Residue replacements in a minibinder against a CorA family transporter

A tyrosine on an exposed strand, approached by the binder at both its ring and its backbone, was the most distinctive residue of the site. The target was a CorA family divalent cation transporter from Streptococcus hyovaginalis, possibly a single domain of it. Nothing was measured experimentally; all structures and binding effects were computed predictions.

Target sequence: MITREHFQTFSWIDIDIDEVRDAEKIALDFGIDPEVAAYALDKNELAHVEYNRKTGQLILIYHVLKLTKENNSFQTIPLTFIAQGNRLVSMSTKDTDYIVRRLQGI

Starting binder sequence: MRRRRARSALLRAFRIIRAIILKAKKDIPKEIAEILLSLAEEAAENVEEFEKNNDDLDAELLEALLAVTFRVYDDDDDDDDDDQ

Modelled complex:
Amino acid sequence: MITREHFQTFSWIDIDIDEVRDAEKIALDFGIDPEVAAYALDKNELAHVEYNRKTGQLILIYHVLKLTKENNSFQTIPLTFIAQGNRLVSMSTKDTDYIVRRLQGI
Amino acid sequence: MRRRRARSALLRAFRIIRAIILKAKKDIPKEIAEILLSLAEEAAENVEEFEKNNDDLDAELLEALLAVTFRVYDDDDDDDDDDQ
């Protein structure tokens, strides 16, 4: 599911990548580099920050805490944000949605 | 000691992320930059709270966070030319 919220000066597009898994479609629909969209769909990506001054695009992949243990240990998983212009795109899963919701004030 | 060094390194990594977000403020709205800065601060606070309440298996978590890679395309030497 893709949700769009309008804030005072920008749009926040949150893409549920548990359901939407077509990296090429995401890239086309939101003007995102297909390689970046593919990175966001890969749960094994390392944390990464990329800023391109020529395009004005900022890409952040943060590792956040997964709230449930697996094999009696905590894990981190990546959460991707892409900011360009007046648009913020987040690519979340059921495991990272709690961060997105908290940042949105919900 | 190992936990303190790992936490310090993690906070340093988040300071680098913060610096890059602040560089990007020229190209994105202030509100977006503040949200992304808030995420970095939130992640750092969660690690501190996590260390207080959890066992030694947290070291693997901190090592994963310390493996953060940073790349700014604008760190190229494009601005270091000779036509001055």
């Amino acid at each position: 599911m893709i949700t769009r919220e309008h804030f005072q000066t920008f749009s926040w597009i949150d893409i549920d990548i548990d359901e939407v898994r077509d990296a090429e479609k995401i890239a086309l629909d939101f003007g995102i580099d297909p390689e970046v969209a593919a990175y966001a769909l890969d749960k094994n990506e390392l944390a990464h920050v990329e800023y391109n001054r020529k395009t004005g695009q900022l890409i952040l992949i943060y590792h956040v805490l997964k709230l449930t243990k697996e094999n009696n240990s905590f894990q981190t998983i990546p959460l991707t944000f892409i900011a360009q212009g007046n648009r913020l795109v987040s690519m979340s899963t059921k495991d990272t949605d709690y961060i997105v919701r908290r940042l949105q004030g919900i | 000691m190992r936990r303190r060094r790992a936490r310090s390194a993690l906070l340093r990594a988040f300071r680098i992320i913060r610096a890059i977000i602040l560089k990007a403020k020229k190209d994105i709205p202030k509100e977006i930059a503040e949200i992304l800065l808030s995420l970095a601060e939130e992640a750092a606070e969660n690690v501190e709270e996590f260390e207080k309440n959890n066992d030694d298996l947290d070291a693997e978590l901190l090592e994963a966070l310390l493996a953060v890679t940073f790349r700014v395309y604008d760190d190229d030497d494009d601005d270091d030319d000779d036509d001055q």

The 84-residue binder laid its first two helices across the target's sheet and paired a short strand with the edge carrying that tyrosine, target Y51. Each variant was built on the baseline, the best design up to that point, and its replacements were retained only if predicted binding improved. Below, residues belong to the binder unless assigned to the target.

The first variant combined K26P, R71M and Y73A. Loop residue K26 had no lasting target contact. In the strand, R71 lay against target H48 and Y73 against target E50 and N52, while their backbones paired with target V49 and Y51. Applied to this binder, the set was predicted to be detrimental to binding. No reliable complex emerged, so the cause was uncertain: weaker strand packing and a loop constrained by proline were both plausible.

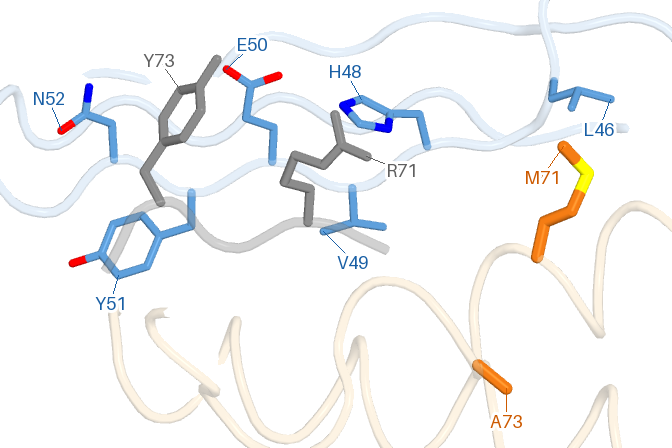
R71M and Y73A laid onto the earlier pose, with old side chains in gray, new ones in orange, and target residues including H48, V49, E50 and Y51 in blue. Only one of the repeated predictions is pictured each time, with dashes for its possible hydrogen bonds; the discussion ignores those that don't recur across predictions.

I32L, E42M and F50W altered the second helix, where I32 touched target F10, R87 and L88, E42 formed a salt bridge with target R102, and F50 met target L65 and F74. Introducing them kept predicted affinity about level. L32 sat among target F10, A83 and L88, M42 reached target I99, R102 and L103, and W50 retained target F74. Nonpolar packing may have offset the lost salt bridge.

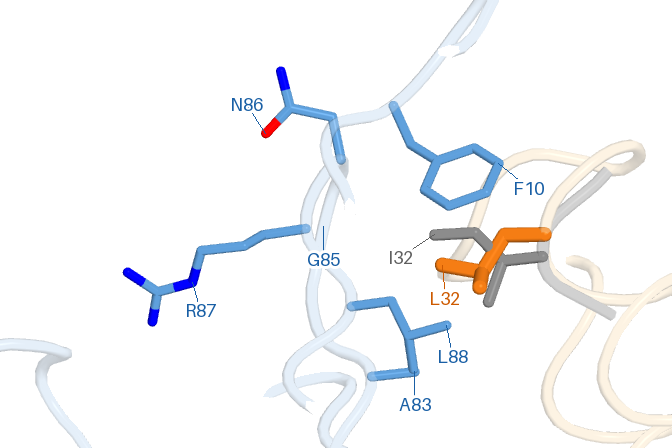
I32L beside target F10, A83 and L88.

I20L, D27F and I28L changed the first helix and the following loop. I20 had contacted target V49, D27 had hydrogen-bonded to target Y51, and I28 had rested on target A83. Judged against the baseline, this variant's modelled hold was looser. It could not be placed on the target with confidence. Phenylalanine cannot reproduce aspartate's side-chain hydrogen bond, which offered one possible explanation.

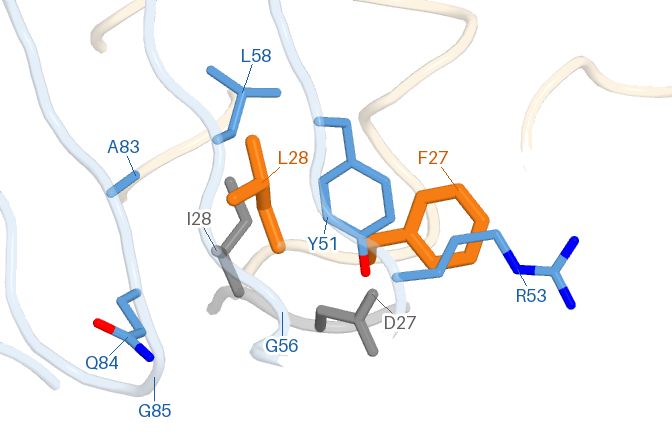
D27F and I28L near target Y51, G56 and A83.

P29S replaced a loop proline lying against target G85 and N86, and A40V enlarged a second-helix alanine that grazed target Y62. With both, the binder was expected to bind more tightly, and this variant became the baseline. S29 and D27 now formed backbone hydrogen bonds with target G85, while V40 made no persistent contact. Serine has the backbone NH that proline lacks and probably let the loops pair, although it was not tested alone.

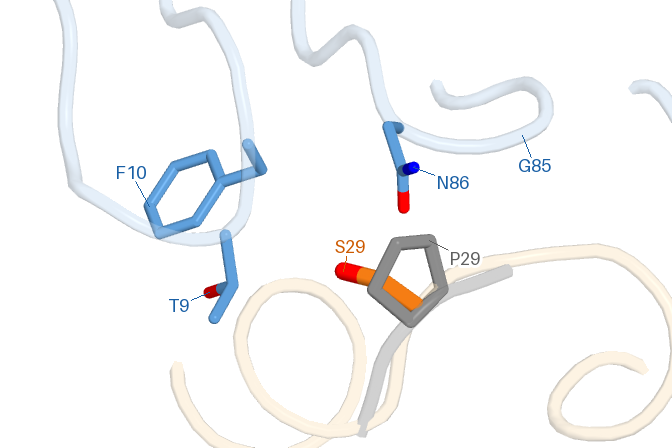
P29S beside target G85 and N86.

A24W and E60F placed aromatic rings in the first and third helices, where A24 faced target Y51 and L58 and E60 touched target F74. Once they were made, the binder was predicted to grip far more loosely than the baseline. W24 met target Y51 and R53 but not L58, and F60 lost touch with the target. Tryptophan was probably too bulky for the alanine's space, though E60F may have contributed.

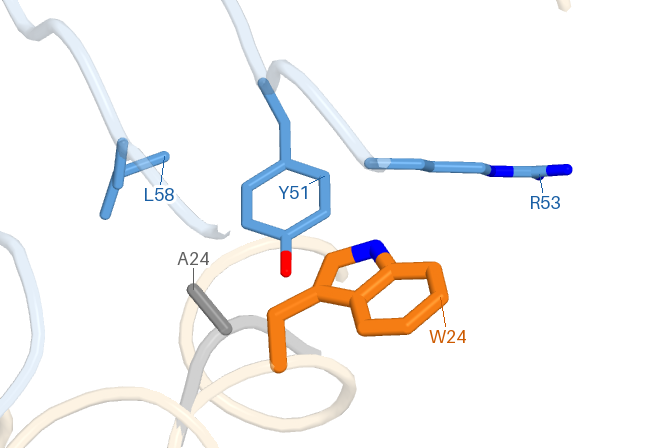
A24W with target Y51, R53 and L58.

E31D and E42Y changed glutamates of the second helix. E31 had hydrogen-bonded to target T9 and touched target F10, and E42 had paired with target R102. The replacements were predicted to be neutral for binding. D31 preserved those contacts, and Y42 lay against target I99 and R102, again suggesting that packing could substitute for this salt bridge.

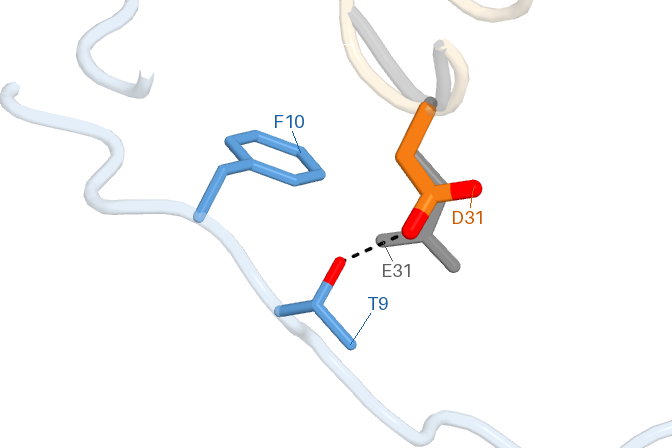
E31D beside target T9 and F10.

A9R, V68I and D74N involved a first-helix alanine with no regular partner, a loop valine brushing target A47, and an aspartate salt-bridged to target R53. Introducing them left computed affinity essentially unchanged. R9 remained unengaged, I68 settled against target A47, and N74 only skimmed the target. Either the salt bridge mattered little or the added packing balanced its loss.

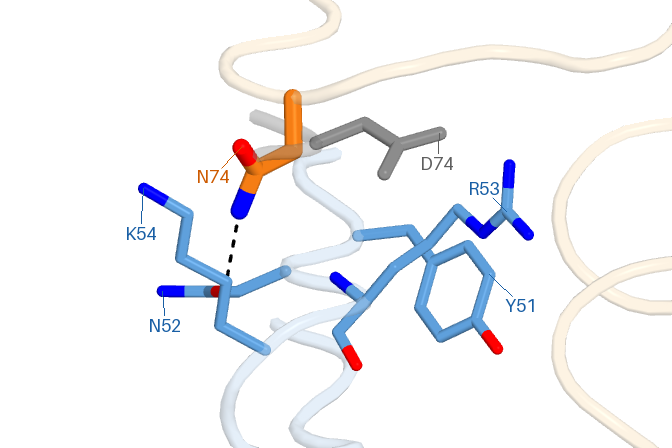
D74N near target Y51, N52, R53 and K54.

D74N was then paired with D75G, removing neighbouring aspartates that contacted target R53 and K54, respectively. Against the baseline, the modelled hold was neither firmer nor looser. N74 had no stable partner and G75 only grazed target R53, implying that these charges in the acidic tail contributed little.

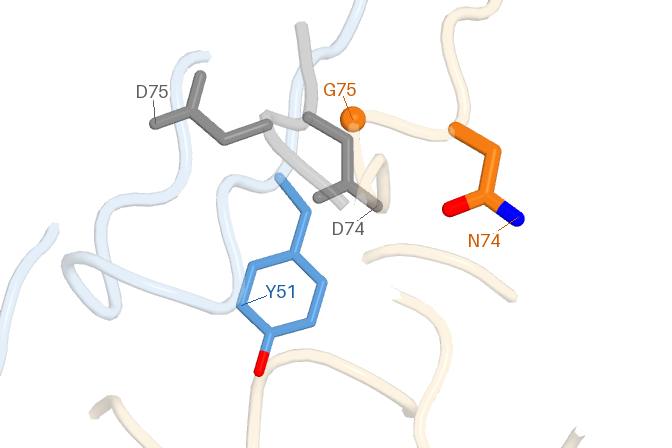
D74N and D75G near target Y51, with the old binder laid onto the new pose.

F14L, E31R and R71K affected first-helix packing on target Y62, the hydrogen bond to target T9, and a strand residue paired with target V49. With these, the binder was expected to bind about as tightly. L14 still met target Y62, R31 kept target F10 and bonded to the backbone of target I106, and K71 maintained the pairing while touching target L46. Each position seemed able to keep or exchange its contacts.

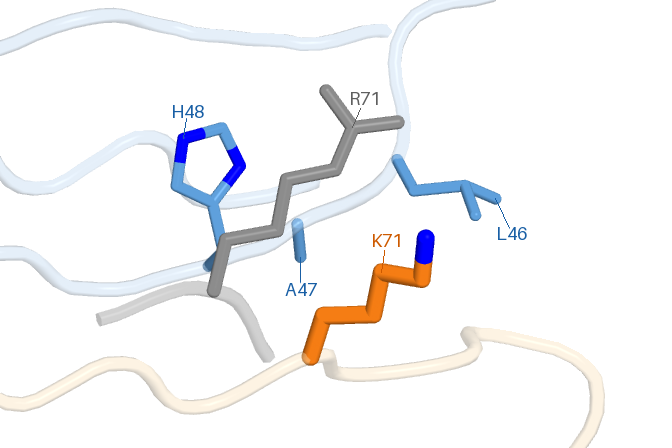
R71K near target L46, A47 and H48, with the old binder laid onto the new pose.

Another variant combined N46D, F70Y and D74N. N46, in the second helix, had lacked a consistent partner, strand residue F70 had rested on target V49, and D74 had paired with target R53. Once these were made, the binder was predicted to grip more tightly, and all three entered the baseline. D46 touched target L65 and formed a salt bridge with target R102, Y70 made only glancing contact, and N74 hydrogen-bonded to target N52. The new charge pair was a plausible cause, since earlier variants containing D74N had been neutral, but its effect was not isolated.

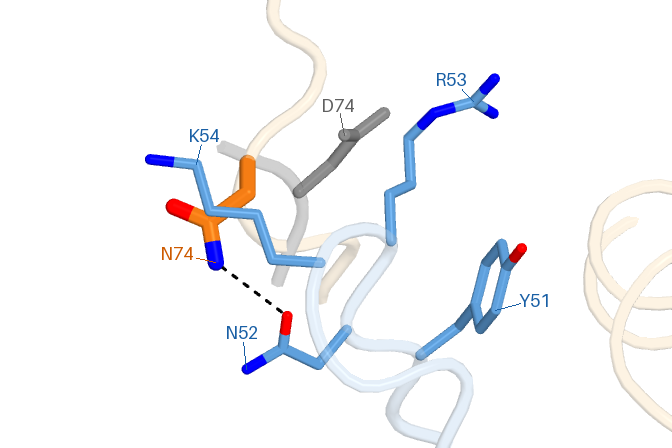
D74N with target N52, R53 and K54.

I21Y, K23Q and L62F followed. In the first helix, I21 had brushed target L58, and K23 had lain on target Y51 near the like-charged target R53. In the third, L62 had touched target F74. Together the replacements were predicted to be detrimental. Q23 gained a hydrogen bond to target R53, but neither new ring engaged the target, so lost packing may have outweighed the relief of charge repulsion.

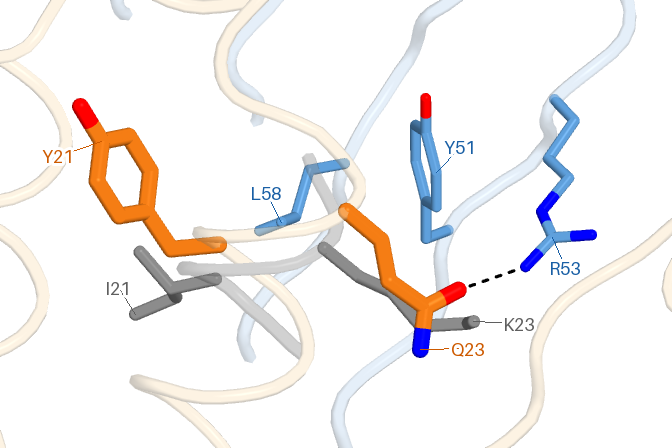
I21Y and K23Q near target Y51, R53 and L58.

I32R, D46F and D76E replaced the isoleucine nestled among target F10, N86, R87 and L88, the aspartate paired with target R102, and an unengaged tail residue. Introducing them sharply lowered predicted affinity. None of the new residues held a contact, the binder shifted, and the loop's bonds to target G85 disappeared. A charge in a largely nonpolar pocket probably disrupted the fit, perhaps compounded by the lost salt bridge.

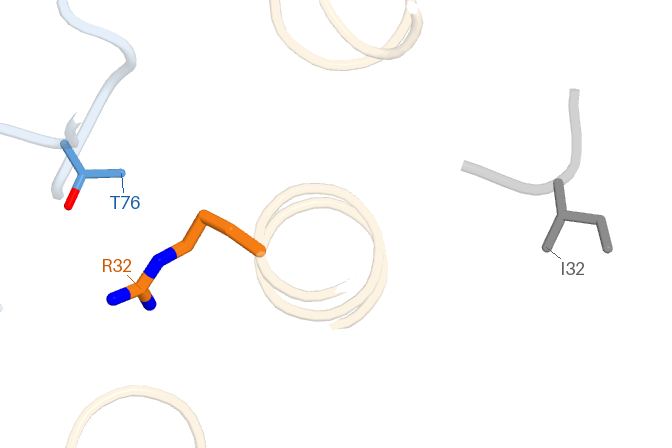
I32R and target T76, with the old binder laid onto the new pose.

A24F, at the alanine facing target Y51, was combined with I32R, in the pocket beside target F10 and L88. Relative to the baseline, the computed hold was far looser. No dependable binding arrangement was found. Both positions had featured in earlier large losses, consistent with crowding at 24 and a misplaced charge at 32, but their shares could not be separated.

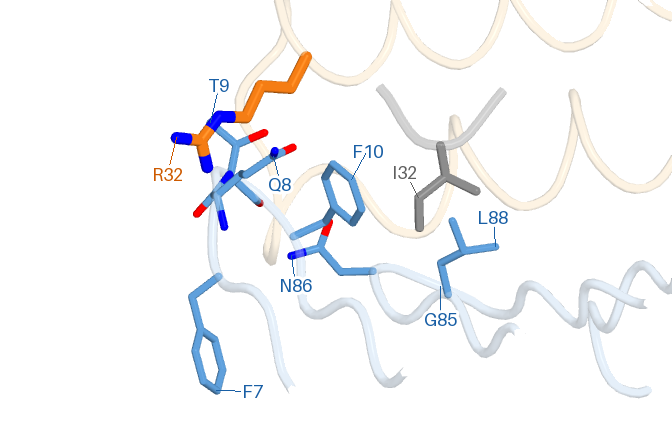
I32R laid onto the earlier pose, near target F10, N86 and L88.

I20R and L57K put positive charges where the first helix met target V49 and a loop met target F74. With them, the binder was expected to bind less tightly. R20 still reached target V49, but K57 disengaged and the binder moved, losing packing on target L60. These hydrophobic patches probably suited charged side chains poorly.

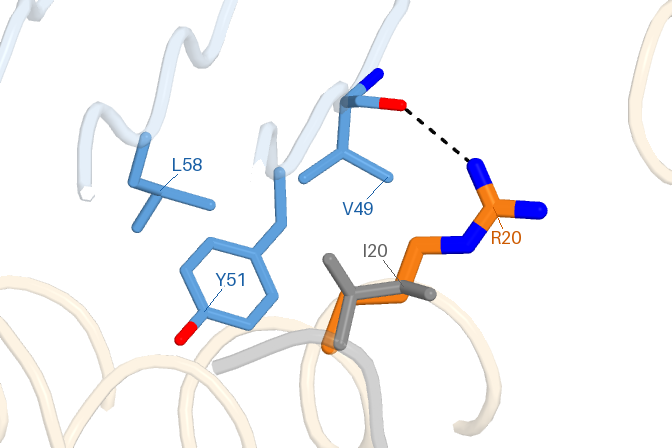
I20R beside target V49, Y51 and L58.

I28S and E42D shortened a loop residue packed against target L58 and A83 and the glutamate paired with target R102. Once they were made, the predicted grip was looser than the baseline's. S28 merely grazed target G85, and D42 scarcely reached target R102. Serine apparently left nonpolar surface uncovered, while aspartate, unlike methionine or tyrosine, gave up the salt bridge without adding packing.

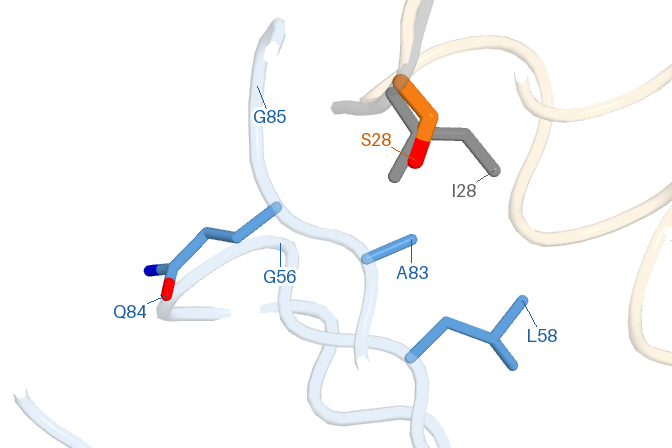
I28S near target L58, A83 and G85.

I20V, V68I and D75G changed residues touching target V49, target A47 and H48, and target R53, respectively. Applied to the baseline, they were predicted to be beneficial and were retained. V20 kept its contact, I68 extended to target V49, and the G75 backbone hydrogen-bonded to target N52. V68I and D75G had each appeared in neutral variants, so the gain may have reflected I20V, the newer baseline or a joint improvement in fit along the strand.

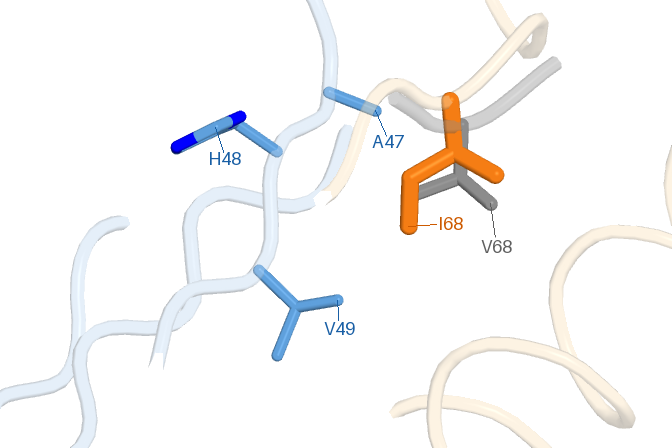
V68I beside target A47, H48 and V49.

That variant was the best overall and was predicted to bind far better than the starting design. It carried I20V, P29S, A40V, N46D, V68I, F70Y, D74N and D75G.

Final binder sequence: MRRRRARSALLRAFRIIRAVILKAKKDISKEIAEILLSLVEEAAEDVEEFEKNNDDLDAELLEALLAITYRVYNGDDDDDDDDQ

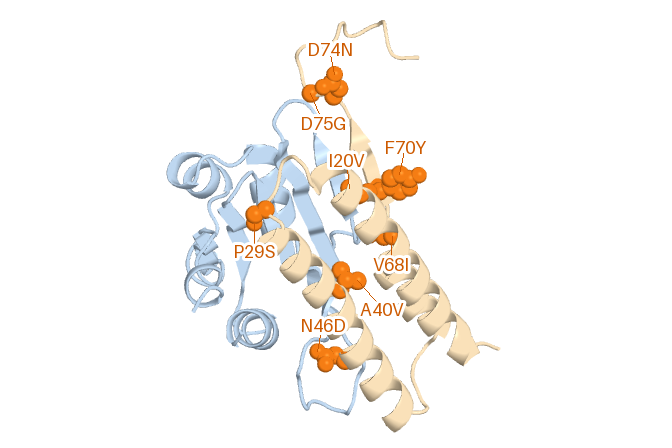
The final complex, with the target in pale blue, the binder in pale orange, and side chains differing from the start as orange spheres.

Because replacements were always grouped, preferences at single positions remained inferences. The predictions favored backbone pairing on both sides of a hydrophobic patch: binder residues 69 to 73 along target A47 to R53, and D27 and a non-proline residue at 29 against target G85. Between these anchors, they favored aliphatic side chains at 17, 20 and 68 around target V49, isoleucine at 28, and isoleucine or leucine at 32 beside target F10 and L88, with I35, L36 and L39 covering target W12, F81 and L103. Target Y51 was best served by a small alanine at 24 and a hydrogen-bonding aspartate at 27. Target R102 was best served by aspartate at 46 and, at 42, a side chain long enough to pair with it or pack against it.

Position 31 and the charges at 74 and 75 tolerated change. The predictions disfavored variants with large rings at 24, positive charges at the nonpolar positions 20, 32 and 57, shortened side chains at 28 and 42, or loss of the leucine packing on target F74.